Mutating a minibinder against a PaaX-like protein

The target is a PaaX-like N-terminal domain-containing protein from Mycobacteriaceae, possibly a single domain of it: MNESLLLRGTELRYVLTMQLFRHGPATVGELAEALAQHGFAVGGRTSKSISDALRWEMGHGRVRRLRRGRYGPGWMPRGTEHRIHTRELALRDQAKCRSEPGTLPPATTGPLA

The starting design is a minibinder of 70 residues: MTEDELDDFMTYIEYPVIPKSGELPEEAKRRIRRFVRTASPAQRAEALRILRKYPGERAAAVIRFMESLQ

Predicted complex (target, then binder):
Amino acid sequence: MNESLLLRGTELRYVLTMQLFRHGPATVGELAEALAQHGFAVGGRTSKSISDALRWEMGHGRVRRLRRGRYGPGWMPRGTEHRIHTRELALRDQAKCRSEPGTLPPATTGPLA
Amino acid sequence: MTEDELDDFMTYIEYPVIPKSGELPEEAKRRIRRFVRTASPAQRAEALRILRKYPGERAAAVIRFMESLQ
């Protein structure tokens, strides 16, 4: 069983924001699925936690609501995007290490050892 | 200082609330004073690292004001 990395606070906010900027508009349900596919877990009630995090990001203008239940990327300065993206990449690497600790890049299929 | 408080501070100084001239509004000075008072050494170093990557007078003015408070 894979261990998921629990996201909370700014971690959840940053991963959601970068998901929207990278992949475009999504519903809360689609965001929840995307987080799970990347090895992330969300504390508390998943939909509420995601909605609350998106509300924080909308307050900063980094996420916008397109319509009820559907969110898209907003705008952020280049420096802000770099800061958030750097943190988000570190979280993705951390989640990967929790799921597959000690895993090396797979070798191509070759002769039997 | 919590990571949420750090994000709020960094977001404030990264958005164009500070004029391109670098003249700091009183609210910006108040937020910078609070940051210097409450941030850990690691948090201050990270903020400076990020700010030094930004071109322009806004970031330079913030850095100068932060350093003047030491």
């Amino acid at each position: 069983m894979n261990e998921s990395l629990l996201l909370r606070g700014t971690e959840l906010r940053y991963v959601l924001t970068m998901q929207l900027f990278r992949h475009g508009p999504a519903t809360v349900g689609e965001l929840a699925e995307a987080l799970a596919q990347h090895g992330f877990a969300v504390g508390g009630r998943t939909s509420k936690s995601i909605s609350d995090a998106l509300r924080w990001e909308m307050g900063h203008g980094r996420v916008r609501r397109l319509r009820r239940g559907r969110y898209g990327p907003g705008w952020m300065p280049r420096g802000t995007e770099h800061r958030i993206h750097t943190r988000e990449l570190a979280l993705r690497d951390q989640a990967k290490c929790r799921s597959e600790p000690g895993t090396l890049p797979p070798a191509t299929t070759g002769p039997l050892a | 200082m919590t990571e949420d408080e750090l994000d709020d501070f960094m977001t404030y100084i990264e958005y164009p609330v500070i004029p391109k001239s670098g003249e700091l509004p009183e609210e910006a000075k108040r937020r910078i004073r609070r940051f210097v008072r409450t941030a850990s050494p690691a948090q201050r170093a990270e903020a400076l690292r990020i700010l030094r990557k930004y071109p322009g007078e806004r970031a330079a003015a913030v850095i100068r004001f932060m350093e003047s408070l030491q």

The site on the target is largely helical and rich in arginine. The binder's acidic first helix faces target Arg13, Arg62 and Arg83, while its third helix and the following loop lie against target Arg83 and Gly79. All structures and binding effects described here are computed, with none measured. Each step mutates the reference, meaning the best binder so far, and is judged against it.

Q: My colleague thinks the Met10Asp variant binds the target more poorly than the starting design. Is that the prediction?

A: Yes, Met10Asp is predicted to bind more poorly, so methionine stays. Binder Met10 rests against target Arg83, and the variant has no reliable pose. Aspartate might seem a natural partner for arginine, but it probably cannot replace the packing of a long, nonpolar side chain.

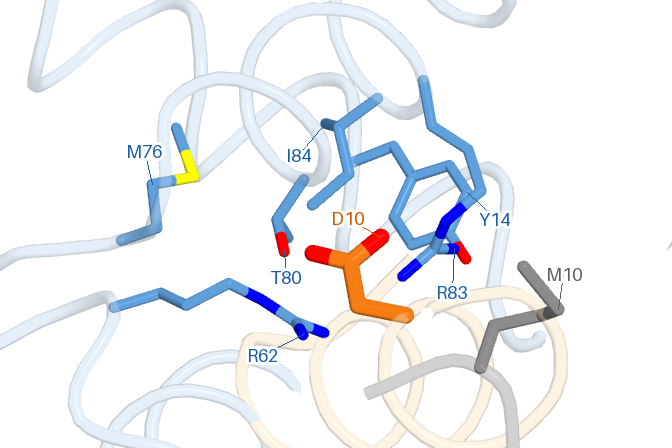
Met10Asp overlaid on the earlier pose, with the old side chain gray, the new one orange and target residues, including Thr80, Arg83 and Ile84, blue. Only one of the repeated predictions is pictured each time, with dashes for its possible hydrogen bonds; the description keeps to bonds found in a majority of the models.

Q: How would you rate Asp7Glu as a change to binding?

A: Harmful, by prediction, and it is dropped. Binder Asp7 forms salt bridges with target Arg13, Arg62 and Arg83 and a hydrogen bond with target Tyr14. The glutamate variant cannot be placed with confidence. Since the charge is unchanged, the extra length may be what fits this cluster badly.

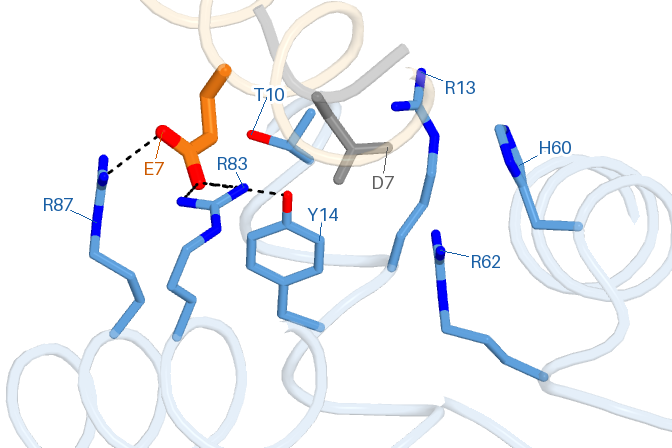
Asp7Glu among target Arg13, Tyr14, Arg62 and Arg83.

Q: Is Glu14Val expected to increase affinity for the target?

A: No, a decrease is expected, and the reference stands. Binder Glu14 hydrogen-bonds to target Thr80 and pairs with the charge of target Arg83. A valine side chain can do neither, which plausibly explains the loss, though the variant's position is uncertain.

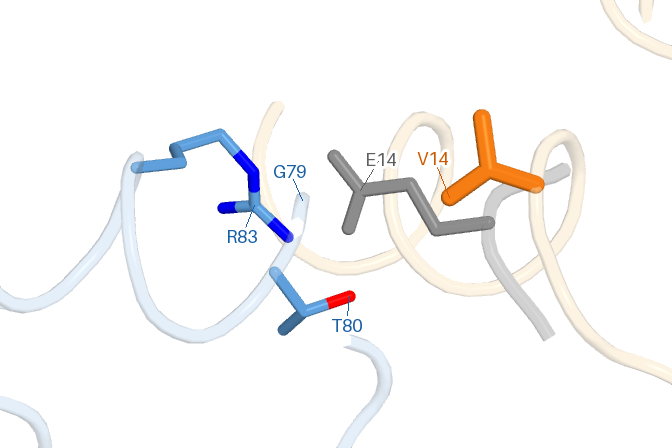
Glu14Val overlaid on the earlier pose, beside target Gly79, Thr80 and Arg83.

Q: Can you tell me whether binding gets worse or better with Glu3Asp/Tyr54His?

A: Worse, as modelled, so the pair is set aside. In the reference, binder Glu3 reaches target Thr10 and Arg87, while binder Tyr54 lies on target Gly79 and hydrogen-bonds to its backbone. The variant yields no dependable pose, and the loss cannot be assigned to either mutation alone.

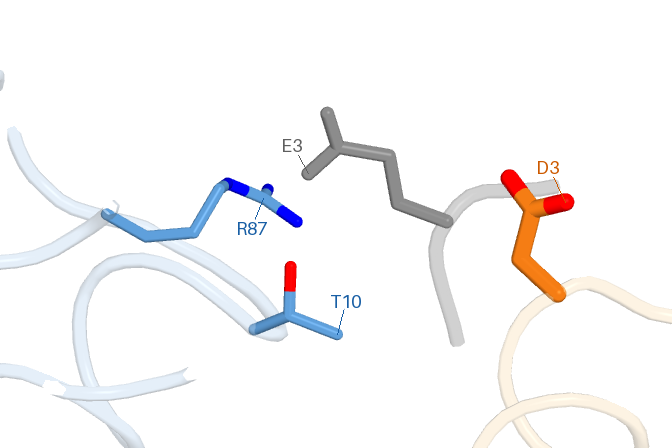
Glu3Asp with target Thr10 and Arg87.

Q: Could you say whether the binder attaches better after Thr2Ser/Met10Lys?

A: It is predicted to attach less well, and neither mutation is kept. Binder Thr2 has no lasting contact with the target, whereas binder Met10 leans on target Arg83. Lysine there could repel the arginine, but the pose is unresolved and its effect is not separated from the serine's.

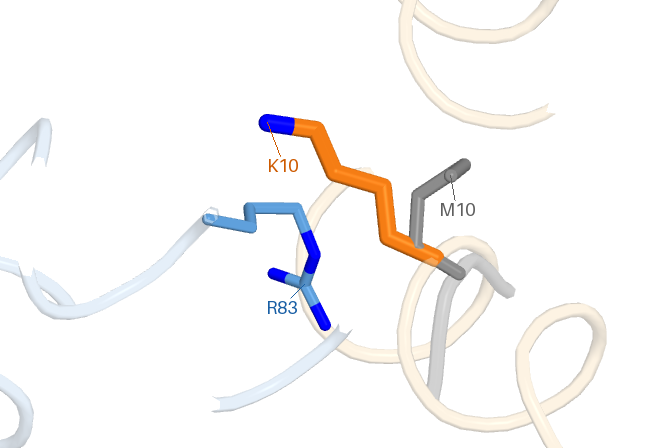
Met10Lys overlaid on the earlier pose, next to target Arg83.

Q: Is it true, as my colleague thinks, that Thr11Glu binds more poorly than the reference?

A: No, it is predicted to bind more strongly and becomes the reference. Binder Thr11 touches target His60 and hydrogen-bonds to target Arg62. Glutamate keeps the packing, adds a hydrogen bond to that histidine and forms a salt bridge with the arginine. This apparently outweighs losses elsewhere: binder Glu3 gives up its salt bridge to target Arg87, and binder Tyr15 its hydrogen bonds to the backbone of target His60 and Trp75.

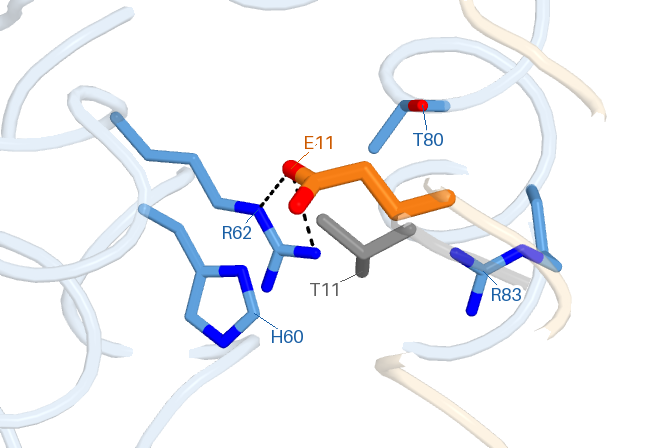
Thr11Glu with target His60, Arg62, Thr80 and Arg83.

Q: How does Glu3Asp/Glu14Asp rate as a modification?

A: Beneficial, by prediction, and both mutations carry forward. Binder residue 3 only grazes target Thr10 before and after. At binder position 14, the shorter acid loses the salt bridge to target Arg83 but keeps a hydrogen bond to target Thr80, settles against target Pro77 and gains hydrogen bonds to the backbone of target Gly79 and Thr80. Binder Glu11 and Tyr54 also gain packing. Aspartate is well suited to accepting backbone hydrogen bonds near the start of a helix, a plausible reason, although neither mutation is tested alone.

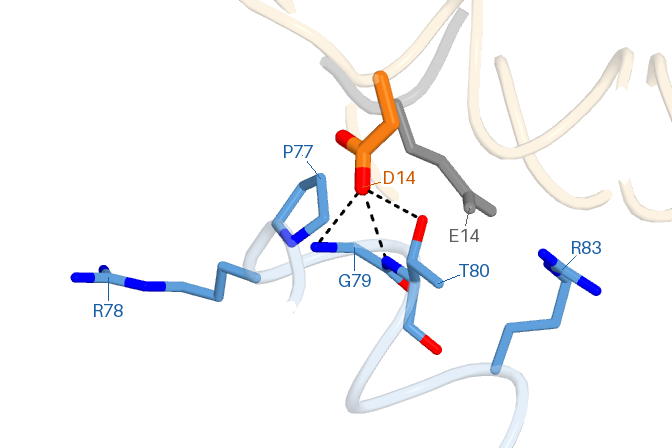
Glu14Asp with target Pro77, Gly79, Thr80 and Arg83.

Q: Is Asp4Glu expected to raise the binder's affinity?

A: No, little change is expected, and the reference keeps aspartate. Binder Asp4 forms a salt bridge with target Arg13 and lies against target Trp56. Glutamate loses the bridge, retains the tryptophan contact and reaches target Thr10, while binder Tyr54 picks up target Gly79. The trade seems roughly even.

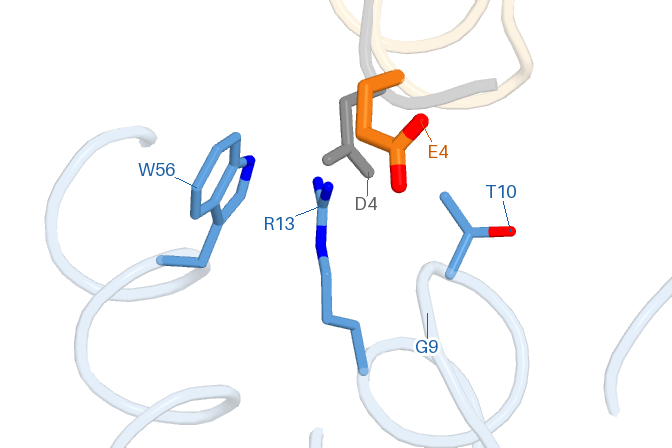
Asp4Glu with target Thr10, Arg13 and Trp56.

Q: Does binding get worse or better with Ile50Gln?

A: Worse, as computed, so isoleucine remains. Binder Ile50, in the third helix, packs against target Arg83, while glutamine finds no stable partner. Binder Asp14 also loses its bond to the backbone of target Gly79, and binder Tyr54 leaves target His82. A nonpolar side chain here may help seat this whole edge of the interface.

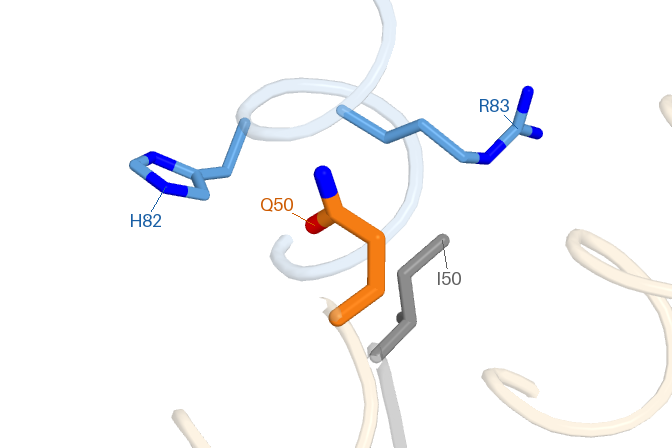
Ile50Gln with target His82 and Arg83.

Q: Would you kindly say whether the binder attaches better after Leu6Tyr?

A: Yes, it is predicted to attach better, and this is the new reference. Binder Leu6, in the first helix, makes no regular target contact, and tyrosine merely brushes target Arg87. Meanwhile binder Asp14 loses its backbone bond to target Gly79, and binder Tyr54 its contact with target His82. The contacts do not explain this gain.

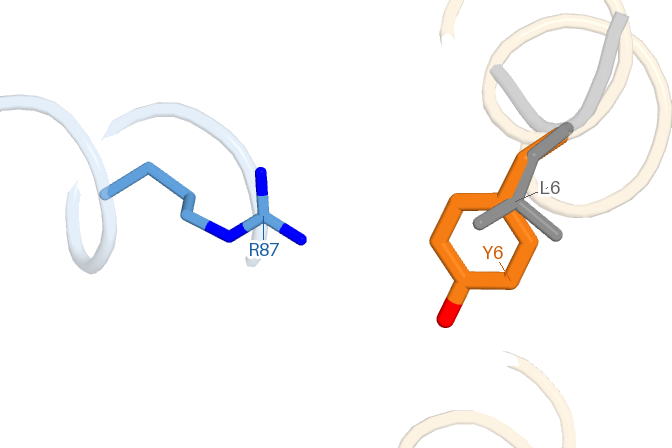
Leu6Tyr with target Arg87.

Q: My colleague expects Glu11Thr to bind more poorly than the reference. Do you agree?

A: Yes, predicted binding is weaker, and glutamate stays. Binder Glu11 has its salt bridge to target Arg62 and hydrogen bond to target His60, and also packs against target Pro77 and Thr80. Threonine offers only hydrogen bonds to target Arg62 and Arg83. Contacts regained elsewhere with target Gly79 apparently do not compensate, suggesting again that reach and charge matter here.

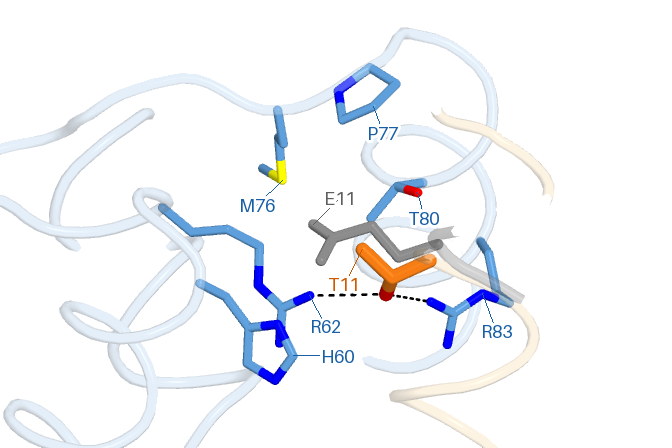
Glu11Thr with target His60, Arg62, Pro77, Thr80 and Arg83.

Q: How would you rate Asp3Ile for binding?

A: Very harmful, by prediction, and it is discarded. Binder Asp3 simply rests on target Thr10, and the variant has no trustworthy pose. So modest a contact does not explain so large a loss, though removing an acid near a positively charged surface may contribute.

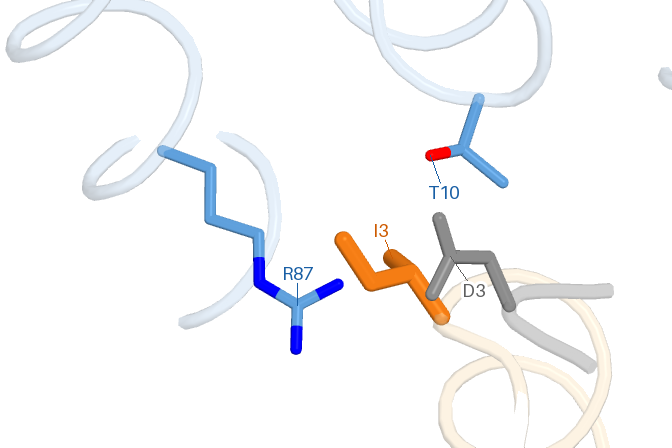
Asp3Ile with target Thr10 and Arg87.

Q: Should Glu11Trp be expected to increase affinity?

A: No, a large decrease is expected, and the reference is unchanged. Tryptophan cannot reproduce the salt bridge from binder Glu11 to target Arg62, and it may be too bulky for the space by target His60, Pro77 and Thr80. No convincing pose emerges to confirm this.

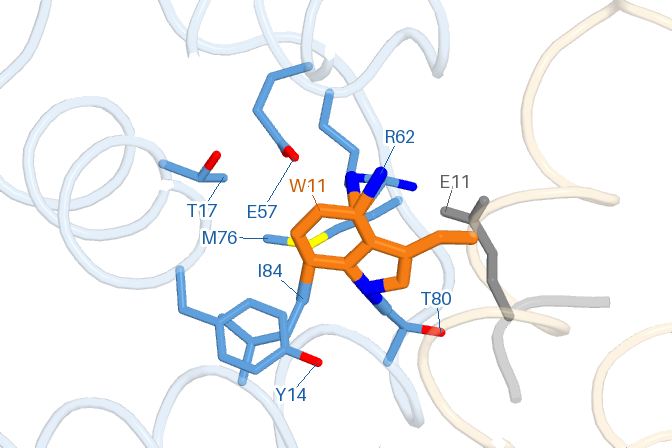
Glu11Trp among target Tyr14, Glu57, Arg62 and Thr80.

Q: Can you tell me, please, whether Glu46Arg makes binding worse or better?

A: Far worse, as modelled, so it is not adopted. Binder Glu46, in the third helix, forms a salt bridge with target Arg87. The variant cannot be reliably positioned, but reversing the charge probably turns attraction into repulsion.

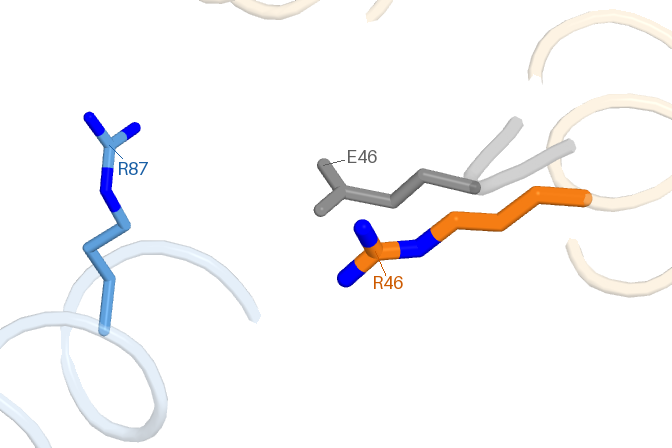
Glu46Arg with target Arg87.

Q: After Asp7Ser, does the binder attach better than before?

A: No, it is predicted to attach far less well, and aspartate is retained. Serine has no charge to offer target Arg13, Arg62 and Arg83, and the variant finds no clear pose. Together with the glutamate result, this suggests that binder position 7 needs both a negative charge and a short side chain, even with the like charge of target Glu57 nearby.

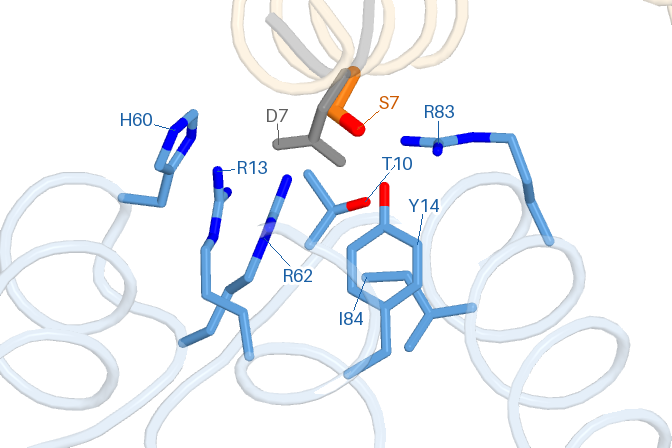
Asp7Ser overlaid on the earlier pose, among target Arg13, Tyr14, Arg62 and Arg83.

Q: My colleague suspects that Asp4Leu/Asp14Tyr binds more poorly than the reference. What is your opinion?

A: The prediction agrees, by a wide margin, and both mutations are dropped. They remove the acid that pairs with target Arg13 and the acid that hydrogen-bonds to target Thr80 and its backbone. With both changed together and the pose in doubt, either or both could be responsible.

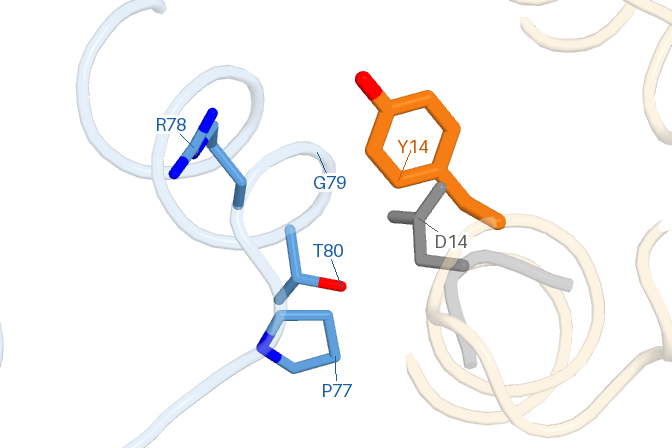
Asp14Tyr overlaid on the earlier pose, beside target Pro77, Arg78, Gly79 and Thr80.

Q: How does Tyr54Phe rate as a change to binding?

A: Beneficial, by prediction, and it joins the reference. Binder Tyr54, in the loop after the third helix, only skims target Gly79, whereas phenylalanine lies against target Arg78, Gly79 and His82. Binder Asp14 recovers its backbone bond to target Gly79, and binder Glu46 and Ile50 gain packing against target Arg83 and Gly79, respectively. Without its hydroxyl, the ring may sit more closely on this patch.

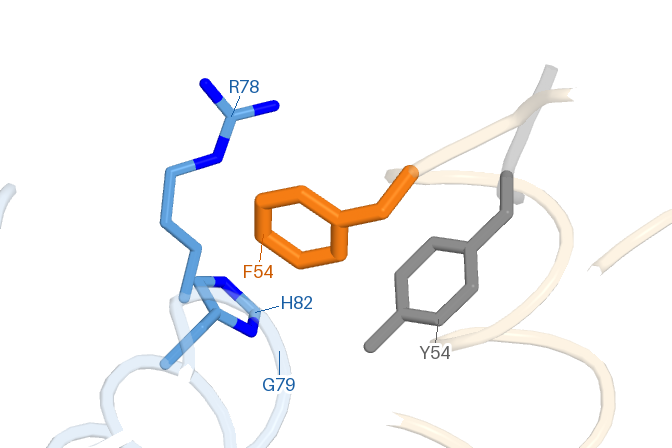
Tyr54Phe with target Arg78, Gly79 and His82.

Q: Is Asp7Thr/Asp8Leu expected to increase affinity for the target?

A: No, a large decrease is expected, and the reference holds. The pair removes the charge that binder Asp7 presents to the target's arginines and the side chain with which binder Asp8 hydrogen-bonds to target His60. The variant has no dependable pose. The loss fits the other results at position 7, but the leucine may share the responsibility.

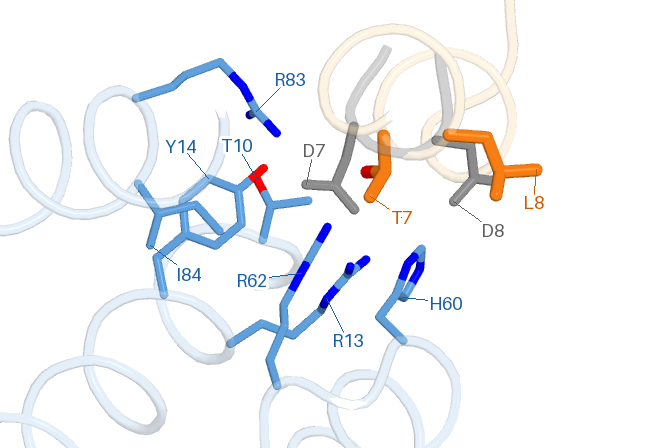
Asp7Thr/Asp8Leu overlaid on the earlier pose, with target Arg13, Tyr14, His60, Arg62 and Arg83.

The best design overall carries Glu3Asp/Leu6Tyr/Thr11Glu/Glu14Asp/Tyr54Phe. It has a confidently modelled interface and is predicted to bind far better than the start. Its sequence is: MTDDEYDDFMEYIDYPVIPKSGELPEEAKRRIRRFVRTASPAQRAEALRILRKFPGERAAAVIRFMESLQ

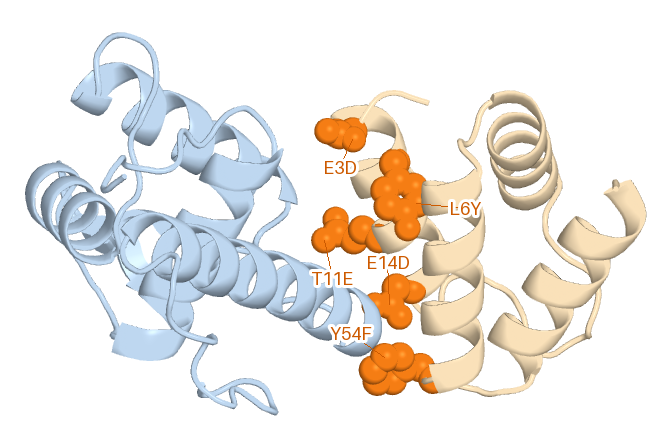
The whole final complex, with the target pale blue, the binder pale orange and the side chains that differ from the start as orange spheres.

The predictions favor a binder with an acidic first helix whose side chains are matched in length to their partners. They favor aspartate at binder position 7 for target Arg13, Arg62 and Arg83, and glutamate at 11 for target Arg62 and His60. Aspartate at 14 suits the backbone of target Gly79 and Thr80, though its gain is seen only together with aspartate at 3. Either acid serves at binder position 4.

Around these charges the predictions favor nonpolar packing, with binder Met10 and Ile50 against target Arg83, and binder Phe54 against target Arg78, Gly79 and His82. Tyrosine at binder position 6 is preferred to leucine for reasons that remain unclear. The binder changes they advise against are removing the acids at 3, 7, 11 or 14, lengthening the one at 7, reversing the charge at 46, and putting a charged residue at 10 or a polar one at 50.